# A minibinder against a discoidin domain-containing protein

Target, a discoidin domain-containing protein from Bacteroides thetaiotaomicron (possibly a single domain of it): MESLIDNNPGTQWLCRWDVKEPLPYYFVFDMGKEYTLFRFGFANPVAPAAHVWAGTSKAGYVEASIDNENWVKLKDWTSPKIGEPNVNMDVPATQARYIRFVITDTYPTYDGLRVSLGEVYAWVCN

Starting minibinder, 82 residues: GWREIVARASIIIRYDGDGEVEVEIEVEPRLYTDEDDGDAIIIFRFRQKLKKLKKKFTITITITAYDDDGNELVFIVTISNN

Folding the sequences together gives this model.
Amino acid sequence: MESLIDNNPGTQWLCRWDVKEPLPYYFVFDMGKEYTLFRFGFANPVAPAAHVWAGTSKAGYVEASIDNENWVKLKDWTSPKIGEPNVNMDVPATQARYIRFVITDTYPTYDGLRVSLGEVYAWVCN
Amino acid sequence: GWREIVARASIIIRYDGDGEVEVEIEVEPRLYTDEDDGDAIIIFRFRQKLKKLKKKFTITITITAYDDDGNELVFIVTISNN
Repeated sequence: MESLIDNNPGTQWLCRWDVKEPLPYYFVFDMGKEYTLFRFGFANPVAPAAHVWAGTSKAGYVEASIDNENWVKLKDWTSPKIGEPNVNMDVPATQARYIRFVITDTYPTYDGLRVSLGEVYAWVCN
Repeated sequence: GWREIVARASIIIRYDGDGEVEVEIEVEPRLYTDEDDGDAIIIFRFRQKLKKLKKKFTITITITAYDDDGNELVFIVTISNN
């Protein structure tokens, strides 16, 4: 008898639905030097079975900074539960070395303790 | 045209906090440049699961890469809930 037969990444998830995720989550991307940022984008992961349990991004905002201390807010965003299509945002041209992607809300999960993110994109020029 | 600058990266993970943290992270930074007008697309591809986070944490990932001219490119990703 097979006790477990699958390629299911979610089979080890614990159910802790009475515990809330400690939001917000901050993803700070240090690009190594200053760029002129004019577009930002992201995608949630596209694997639905795992993402039902993974707490994909629902809402948040994105900020830019040159010093990792002083931030300018560029945009509030919302996203679909699954990562198609990408959420792409045109922004006013902004000098940035650091981009801070902030997740303030996620889609429900079994245990409420998970956050996930697929890909992040920055369009810059010199 | 556009070209991809992807080099093998070194990843340093630091854990901060007094709780149980489970983290699976795979980061593959990619840089596309348009050599004619200087525009670029910087892509951080995450293949990650943050499975179980109980308390406040900070994770810092340092990625060191080299372009075709041998210049060092350093990317740092910080993930936190505080």

The site lay mainly along two stretches of the target, Tyr25 to Met31 and Leu117 to Val124. The binder's third strand paired with the latter through backbone hydrogen bonds, and its fifth strand with the former. All structures and binding outcomes here were computed, and none came from an experiment. Each mutant was made from the best design so far, called the incumbent, and compared with it.

## 1. Lys52 to Leu and Ser80 to Glu

Changing Lys52 to Leu and Ser80 to Glu made no appreciable difference to predicted binding. In a binder loop, Lys52 had grazed the target's Leu113, whereas Leu rested on its Tyr25. Glu80 kept the fifth strand's backbone hydrogen bond to target Tyr26 and also leaned on that residue. The extra packing brought no net gain, and the starting design remained the incumbent.

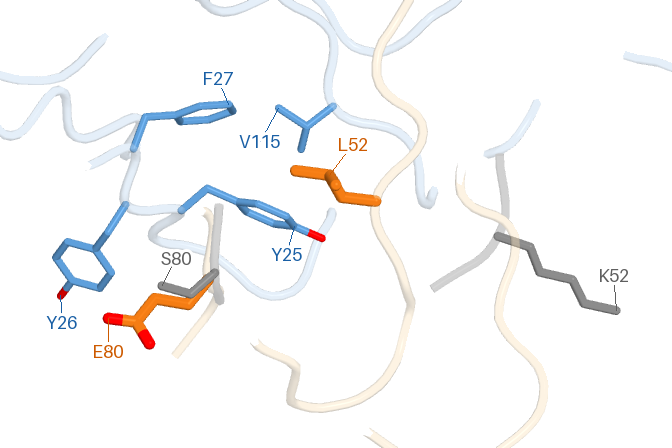
Lys52 to Leu and Ser80 to Glu near target Tyr25, Tyr26, Phe27 and Val115, with the old binder laid onto the new pose, old side chains gray, new ones orange and target residues blue. The close-ups each come from a single predicted structure, whose polar contacts are dashed; the text follows the consensus of the predictions, so the two can differ.

## 2. Gly38 to Asn and Asn81 to Trp

Bearing Gly38 to Asn and Asn81 to Trp, the binder was predicted to bind less strongly, and both changes were dropped. Gly38, in the third strand, had lightly touched the target's last residues, Val124 to Asn126, while loop residue Asn81 had sat against target Tyr25. The mutant could not be placed reliably. Either larger side chain may have been hard to accommodate.

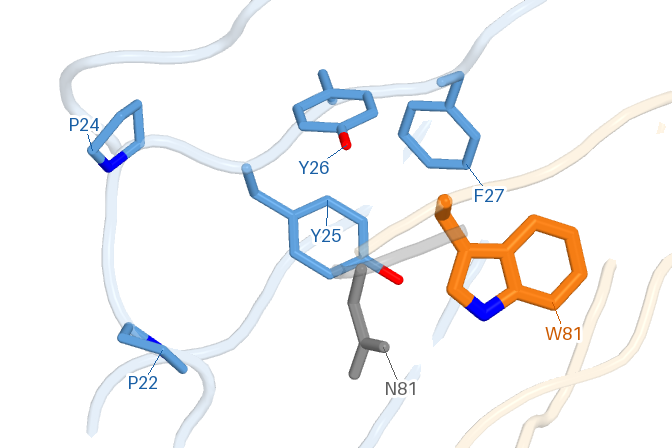
Asn81 to Trp, with target Pro22, Pro24, Tyr25, Tyr26 and Phe27.

## 3. Thr78 to Trp

The effect of Thr78 to Trp was a reduction in modelled target engagement, so Thr stayed. It had made a backbone hydrogen bond from the fifth strand to target Val28, and with Trp no dependable complex emerged. Threonine is compact and well suited to strands, and a bulky indole may have disrupted the pairing.

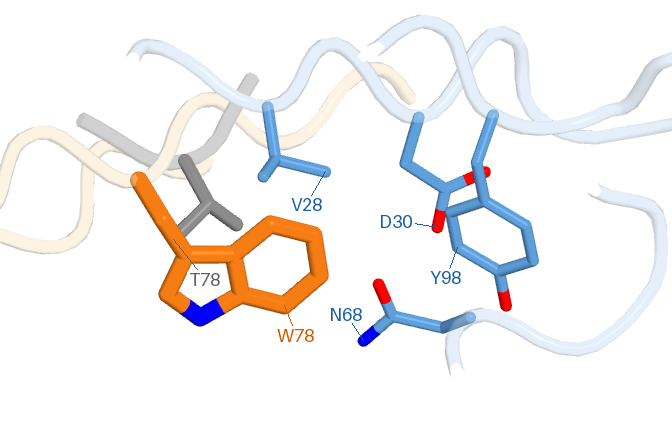
Thr78 to Trp, with target Val28, Asp30, Asn68 and Tyr98.

## 4. Lys49 to Met and Leu53 to Ile

The sequence containing Lys49 to Met and Leu53 to Ile was predicted to bind more tightly and became the incumbent. In the third strand, Lys49 had lacked a consistent contact, and Met only brushed target Val115 and Ser116. In the following loop, Leu53 had skimmed target Pro22, Tyr25 and Leu113. Ile settled against the first two and formed a backbone hydrogen bond with Leu113, which binder Lys54 now also lay against. Ile's branched shape may have seated the loop better, although the changes were not separated here.

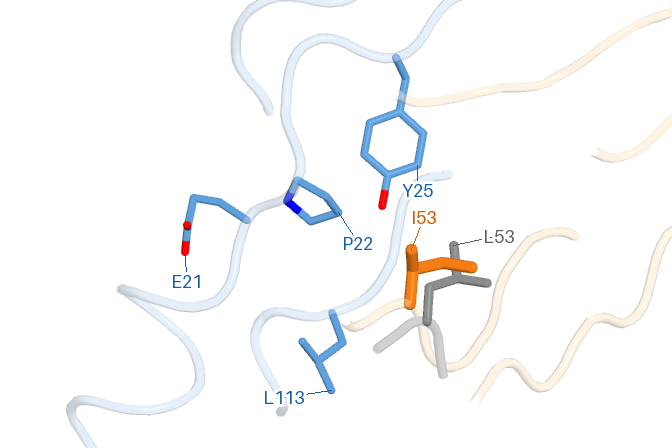
Leu53 to Ile, with target Glu21, Pro22, Tyr25 and Leu113.

## 5. Phe75 to Tyr

For the Phe75 to Tyr variant, predicted binding deteriorated, and Phe was retained. From the fifth strand, Phe had pressed against target Met31, but Tyr only grazed Met31 and Asp30. Binder Lys54 also lost its packing with target Leu113. The added hydroxyl probably suited the nonpolar methionine less well than a plain ring did.

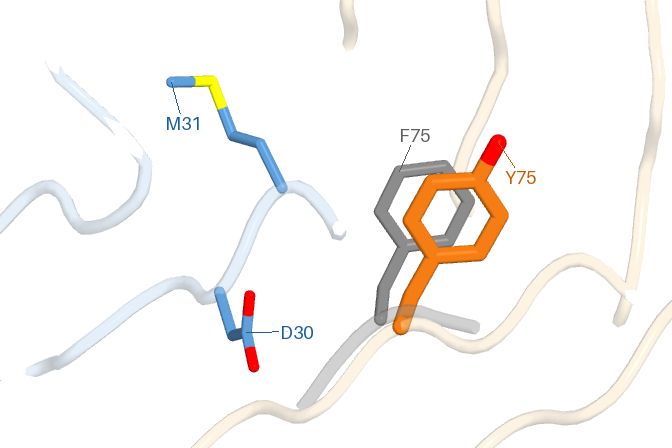
Phe75 to Tyr, with target Asp30 and Met31.

## 6. Ile76 to Val

Changing Ile76 to Val made the binder bind worse in the prediction, so the incumbent stood. The backbone hydrogen bond from this fifth-strand position moved from target Asp30 to Gly32, and binder Ile42 lost its packing against target Tyr35. Removing a single carbon may have been enough to alter how the strand sat.

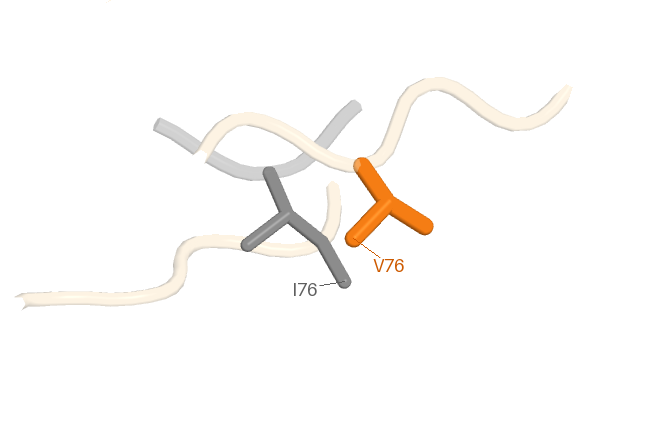
Ile76 to Val, with the old binder laid onto the new pose and no target residue near enough to draw.

## 7. Ile76 to Thr and Ser80 to Asn

With Ile76 to Thr and Ser80 to Asn, the binder was expected to bind less strongly, and neither change was kept. The backbone hydrogen bonds to target Asp30 and Tyr26 survived, and Asn80 added packing on Tyr26. Binder Ile42 again came away from target Tyr35. The resemblance to the Val mutant hinted that shortening residue 76 was costly, though Asn80 could have contributed.

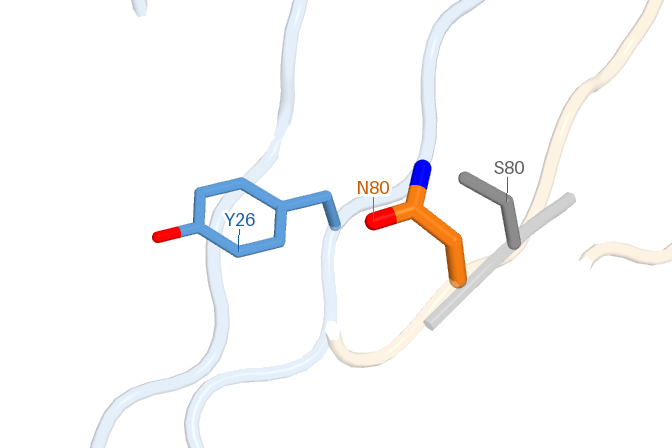
Ser80 to Asn, with target Tyr26.

## 8. Phe44 to Asp and Ile76 to Met

Phe44 to Asp with Ile76 to Met sharply reduced computed engagement, and the mutant was discarded. Phe44, midway along the third strand, had rested on target Phe29 and hydrogen-bonded through its backbone to Val120. Ile76 had paired with target Asp30. No reliable binding arrangement was found afterwards. A charge in place of a ring at a hydrophobic contact was a plausible cause, but Met76 was never tried alone.

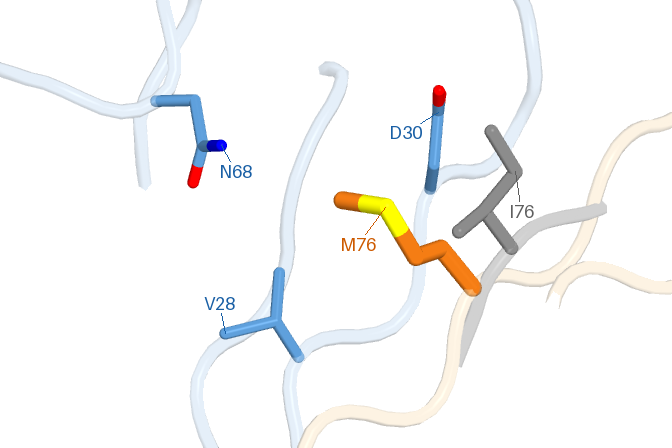
Ile76 to Met, with target Val28, Asp30 and Asn68.

## 9. Phe44 to His and Lys51 to Arg

The sequence carrying Phe44 to His and Lys51 to Arg bound more loosely in the model and was set aside. His kept the backbone bond to target Val120 but not the packing on Phe29, and binder Ile42 and Phe75 both lost their hold on target Met31. Arg51, in the third strand, made only glancing contacts, as Lys had. Binder Lys52 gained a salt bridge to target Glu21, a hydrogen bond to Thr106 and packing on Leu113. These apparently could not offset the loosened hydrophobic cluster.

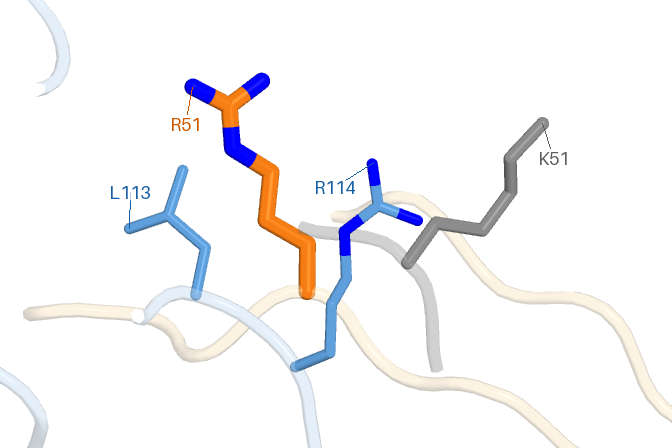
Lys51 to Arg, with target Leu113 and Arg114.

## 10. Ala40 to Val and Phe57 to Tyr

For the variant with Ala40 to Val and Phe57 to Tyr, predicted binding declined, leaving the incumbent in place. Val40 preserved the third strand's backbone bond to target Val124. Loop residue Phe57 had lain against target Tyr25, which Tyr scarcely reached, and binder Ile42 and Lys54 lost packing too. As at position 75, a hydroxyl may have disturbed a ring contact, but the effect of Val40 was not separated out.

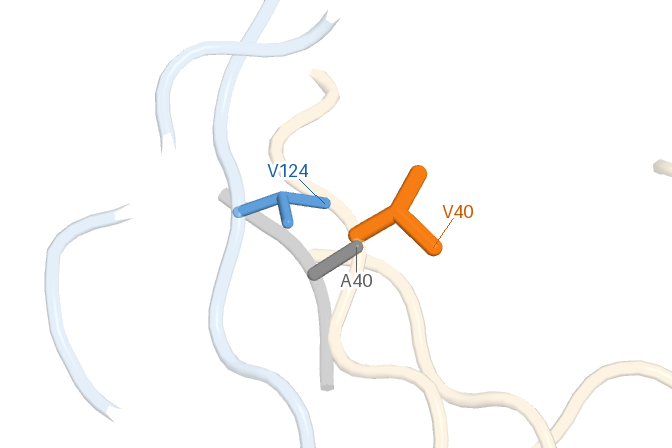
Ala40 to Val, with target Val124.

## 11. Asp39 to Ala and Phe44 to Met

Changing Asp39 to Ala and Phe44 to Met worsened predicted binding, and both were rejected. In the third strand, Asp39 had leaned on target Phe38, while Ala merely brushed Val124 and Cys125. Met44, like His, kept the backbone bond to target Val120 and lost the packing on Phe29. This suggested that the position needed Phe's large nonpolar ring, though every replacement there came with a second change.

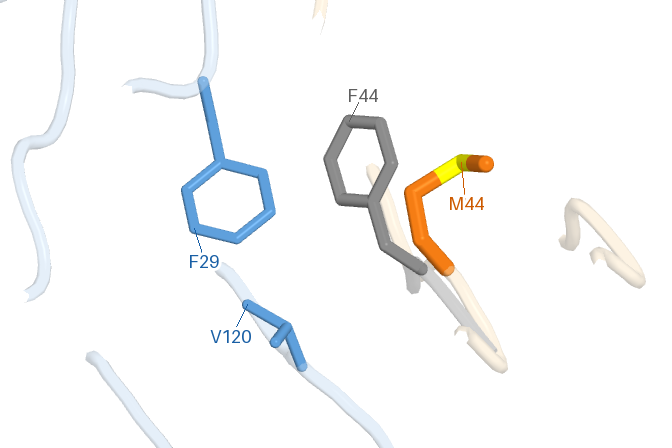
Phe44 to Met, with target Phe29 and Val120.

## 12. Pro29 to Val

Bearing Pro29 to Val, the binder was predicted to bind far more strongly, and this mutant became the incumbent. Neither residue, in the binder's second strand, touched the target consistently, so the contacts did not explain the gain. Proline lacks a backbone NH and interrupts strand pairing, whereas valine favors strands, so the change may have steadied the binder's own fold.

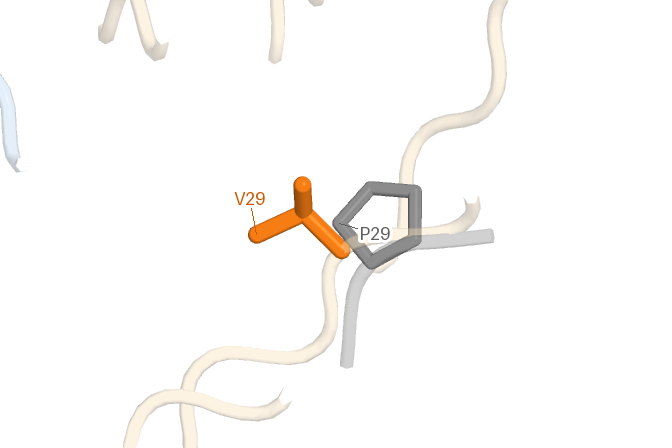
Pro29 to Val, with no target residue close enough to draw.

## 13. Arg45 to Gln and Phe75 to Ala

Together, Arg45 to Gln and Phe75 to Ala greatly reduced modelled engagement and were not carried forward. Arg45, in the third strand, had packed against target Glu119 and formed a salt bridge with it, while Phe75 had covered target Met31. The mutant had no trustworthy placement. Losing the charge, the ring or both could have been responsible.

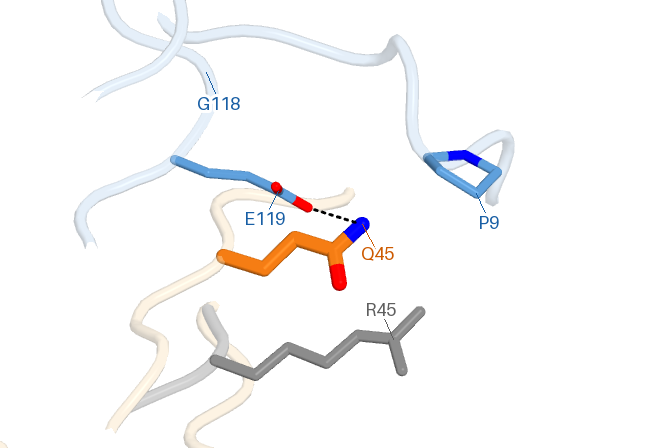
Arg45 to Gln, with target Pro9, Gly118 and Glu119.

## 14. Gly38 to Ala and Asn82 to Leu

The sequence containing Gly38 to Ala and Asn82 to Leu had about the same predicted affinity, so the incumbent was kept. The binder shifted on the target, and Ala38 made a backbone hydrogen bond to target Asn126 where Gly had only touched lightly. At the binder's C terminus, Leu82 grazed target Tyr26 just as Asn had. The new bond yielded no evident net benefit.

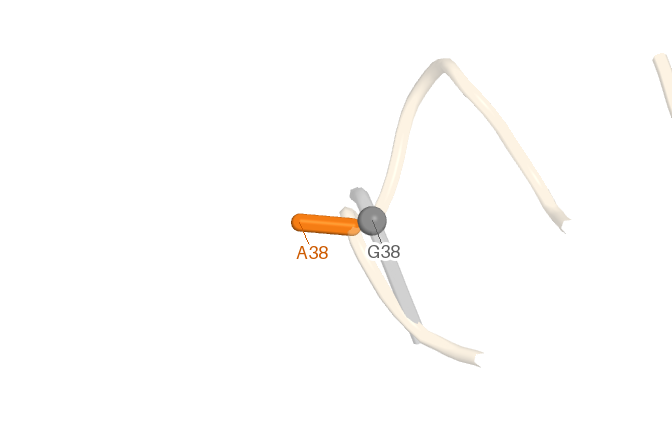
Gly38 to Ala, with no target residue within drawing range.

## 15. Asn82 to Arg

For the Asn82 to Arg variant, binding was predicted to weaken, and Asn stayed. Yet Arg turned a glancing contact with target Tyr26 into packing and a backbone hydrogen bond. These local gains did not account for the decline. The binder also moved, which may have compromised the fit elsewhere.

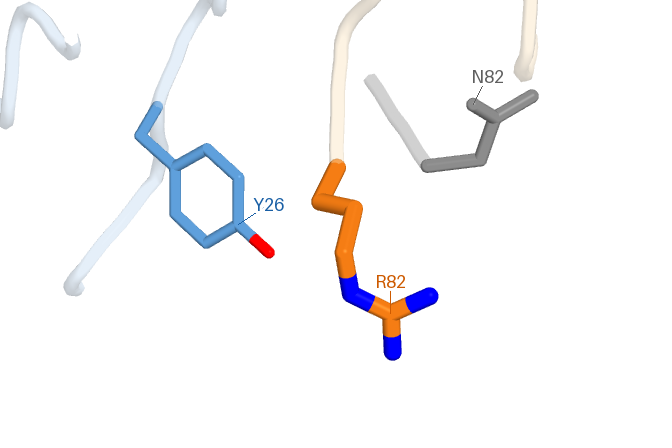
Asn82 to Arg beside target Tyr26, with the old binder laid onto the new pose.

## 16. Asp39 to Arg and Met49 to Lys

Changing Asp39 to Arg and Met49 to Lys improved predicted binding, and the mutant became the incumbent. Arg39 only brushed target Val124 and Cys125, as Asp had in the previous incumbent, and neither Met49 nor the restored Lys held a lasting contact. The binder shifted, and its Gly38 gained a backbone hydrogen bond to target Asn126. A similar bond had brought no net gain in mutant 14, so the added positive charge may also have mattered. Neither change could be credited alone.

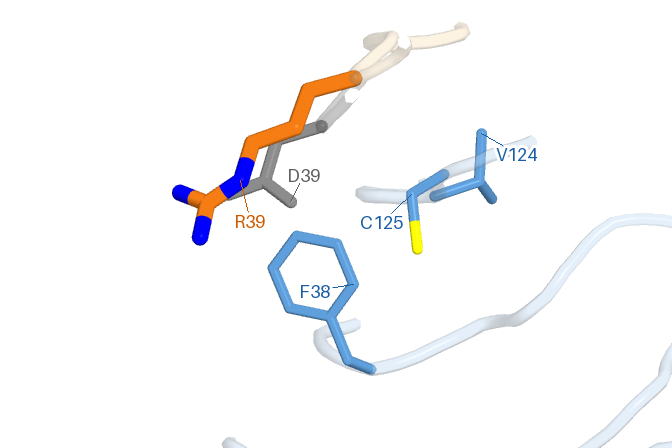
Asp39 to Arg, with target Phe38, Val124 and Cys125.

## The final design and what the target favored

Mutant 16 was the best design overall: GWREIVARASIIIRYDGDGEVEVEIEVEVRLYTDEDDGRAIIIFRFRQKLKKIKKKFTITITITAYDDDGNELVFIVTISNN

It differed from the start by Pro29 to Val, Asp39 to Arg and Leu53 to Ile. It was predicted to bind far better, with a confidently modelled interface, although Ile53's earlier contacts were no longer prominent.

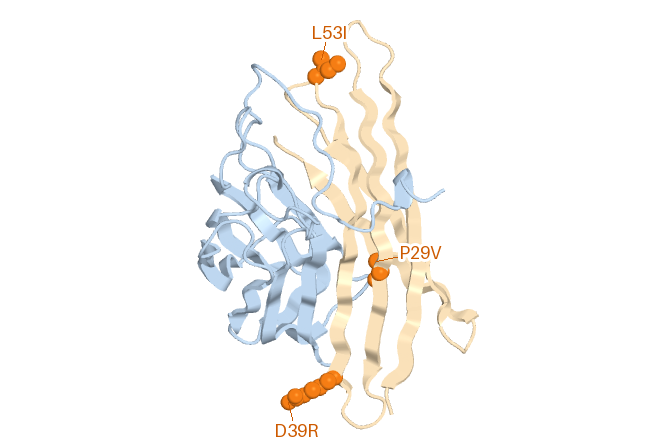
The final complex, with the target pale blue, the binder pale orange and side chains that differ from the start as orange spheres.

The predictions favored a binder that paired its backbone along both target stretches. Binder positions 38, 40, 42, 44 and 46 ran along Asn126 to Gly118, and 76, 78 and 80 along Asp30 to Tyr26.

Nonpolar side chains carried most of the packing. Binder Phe44, Phe46 and Val77 met target Phe29, Ile42 and Phe75 met Met31, and Phe57 met Tyr25. Binder Ile41, Ile43 and Ile79 lay against target Trp123, Tyr121 and Phe27, while Arg45 supplied a positive partner for Glu119. Several of these positions were never varied.

The results argued for keeping Phe at 44, 57 and 75, Ile at 76 and Arg at 45, most directly at 75 and 76, where single changes were tried. They argued against Trp at 78, Arg at 82 and a proline in the second strand, where Val29 gave the largest predicted gain without a steady target contact.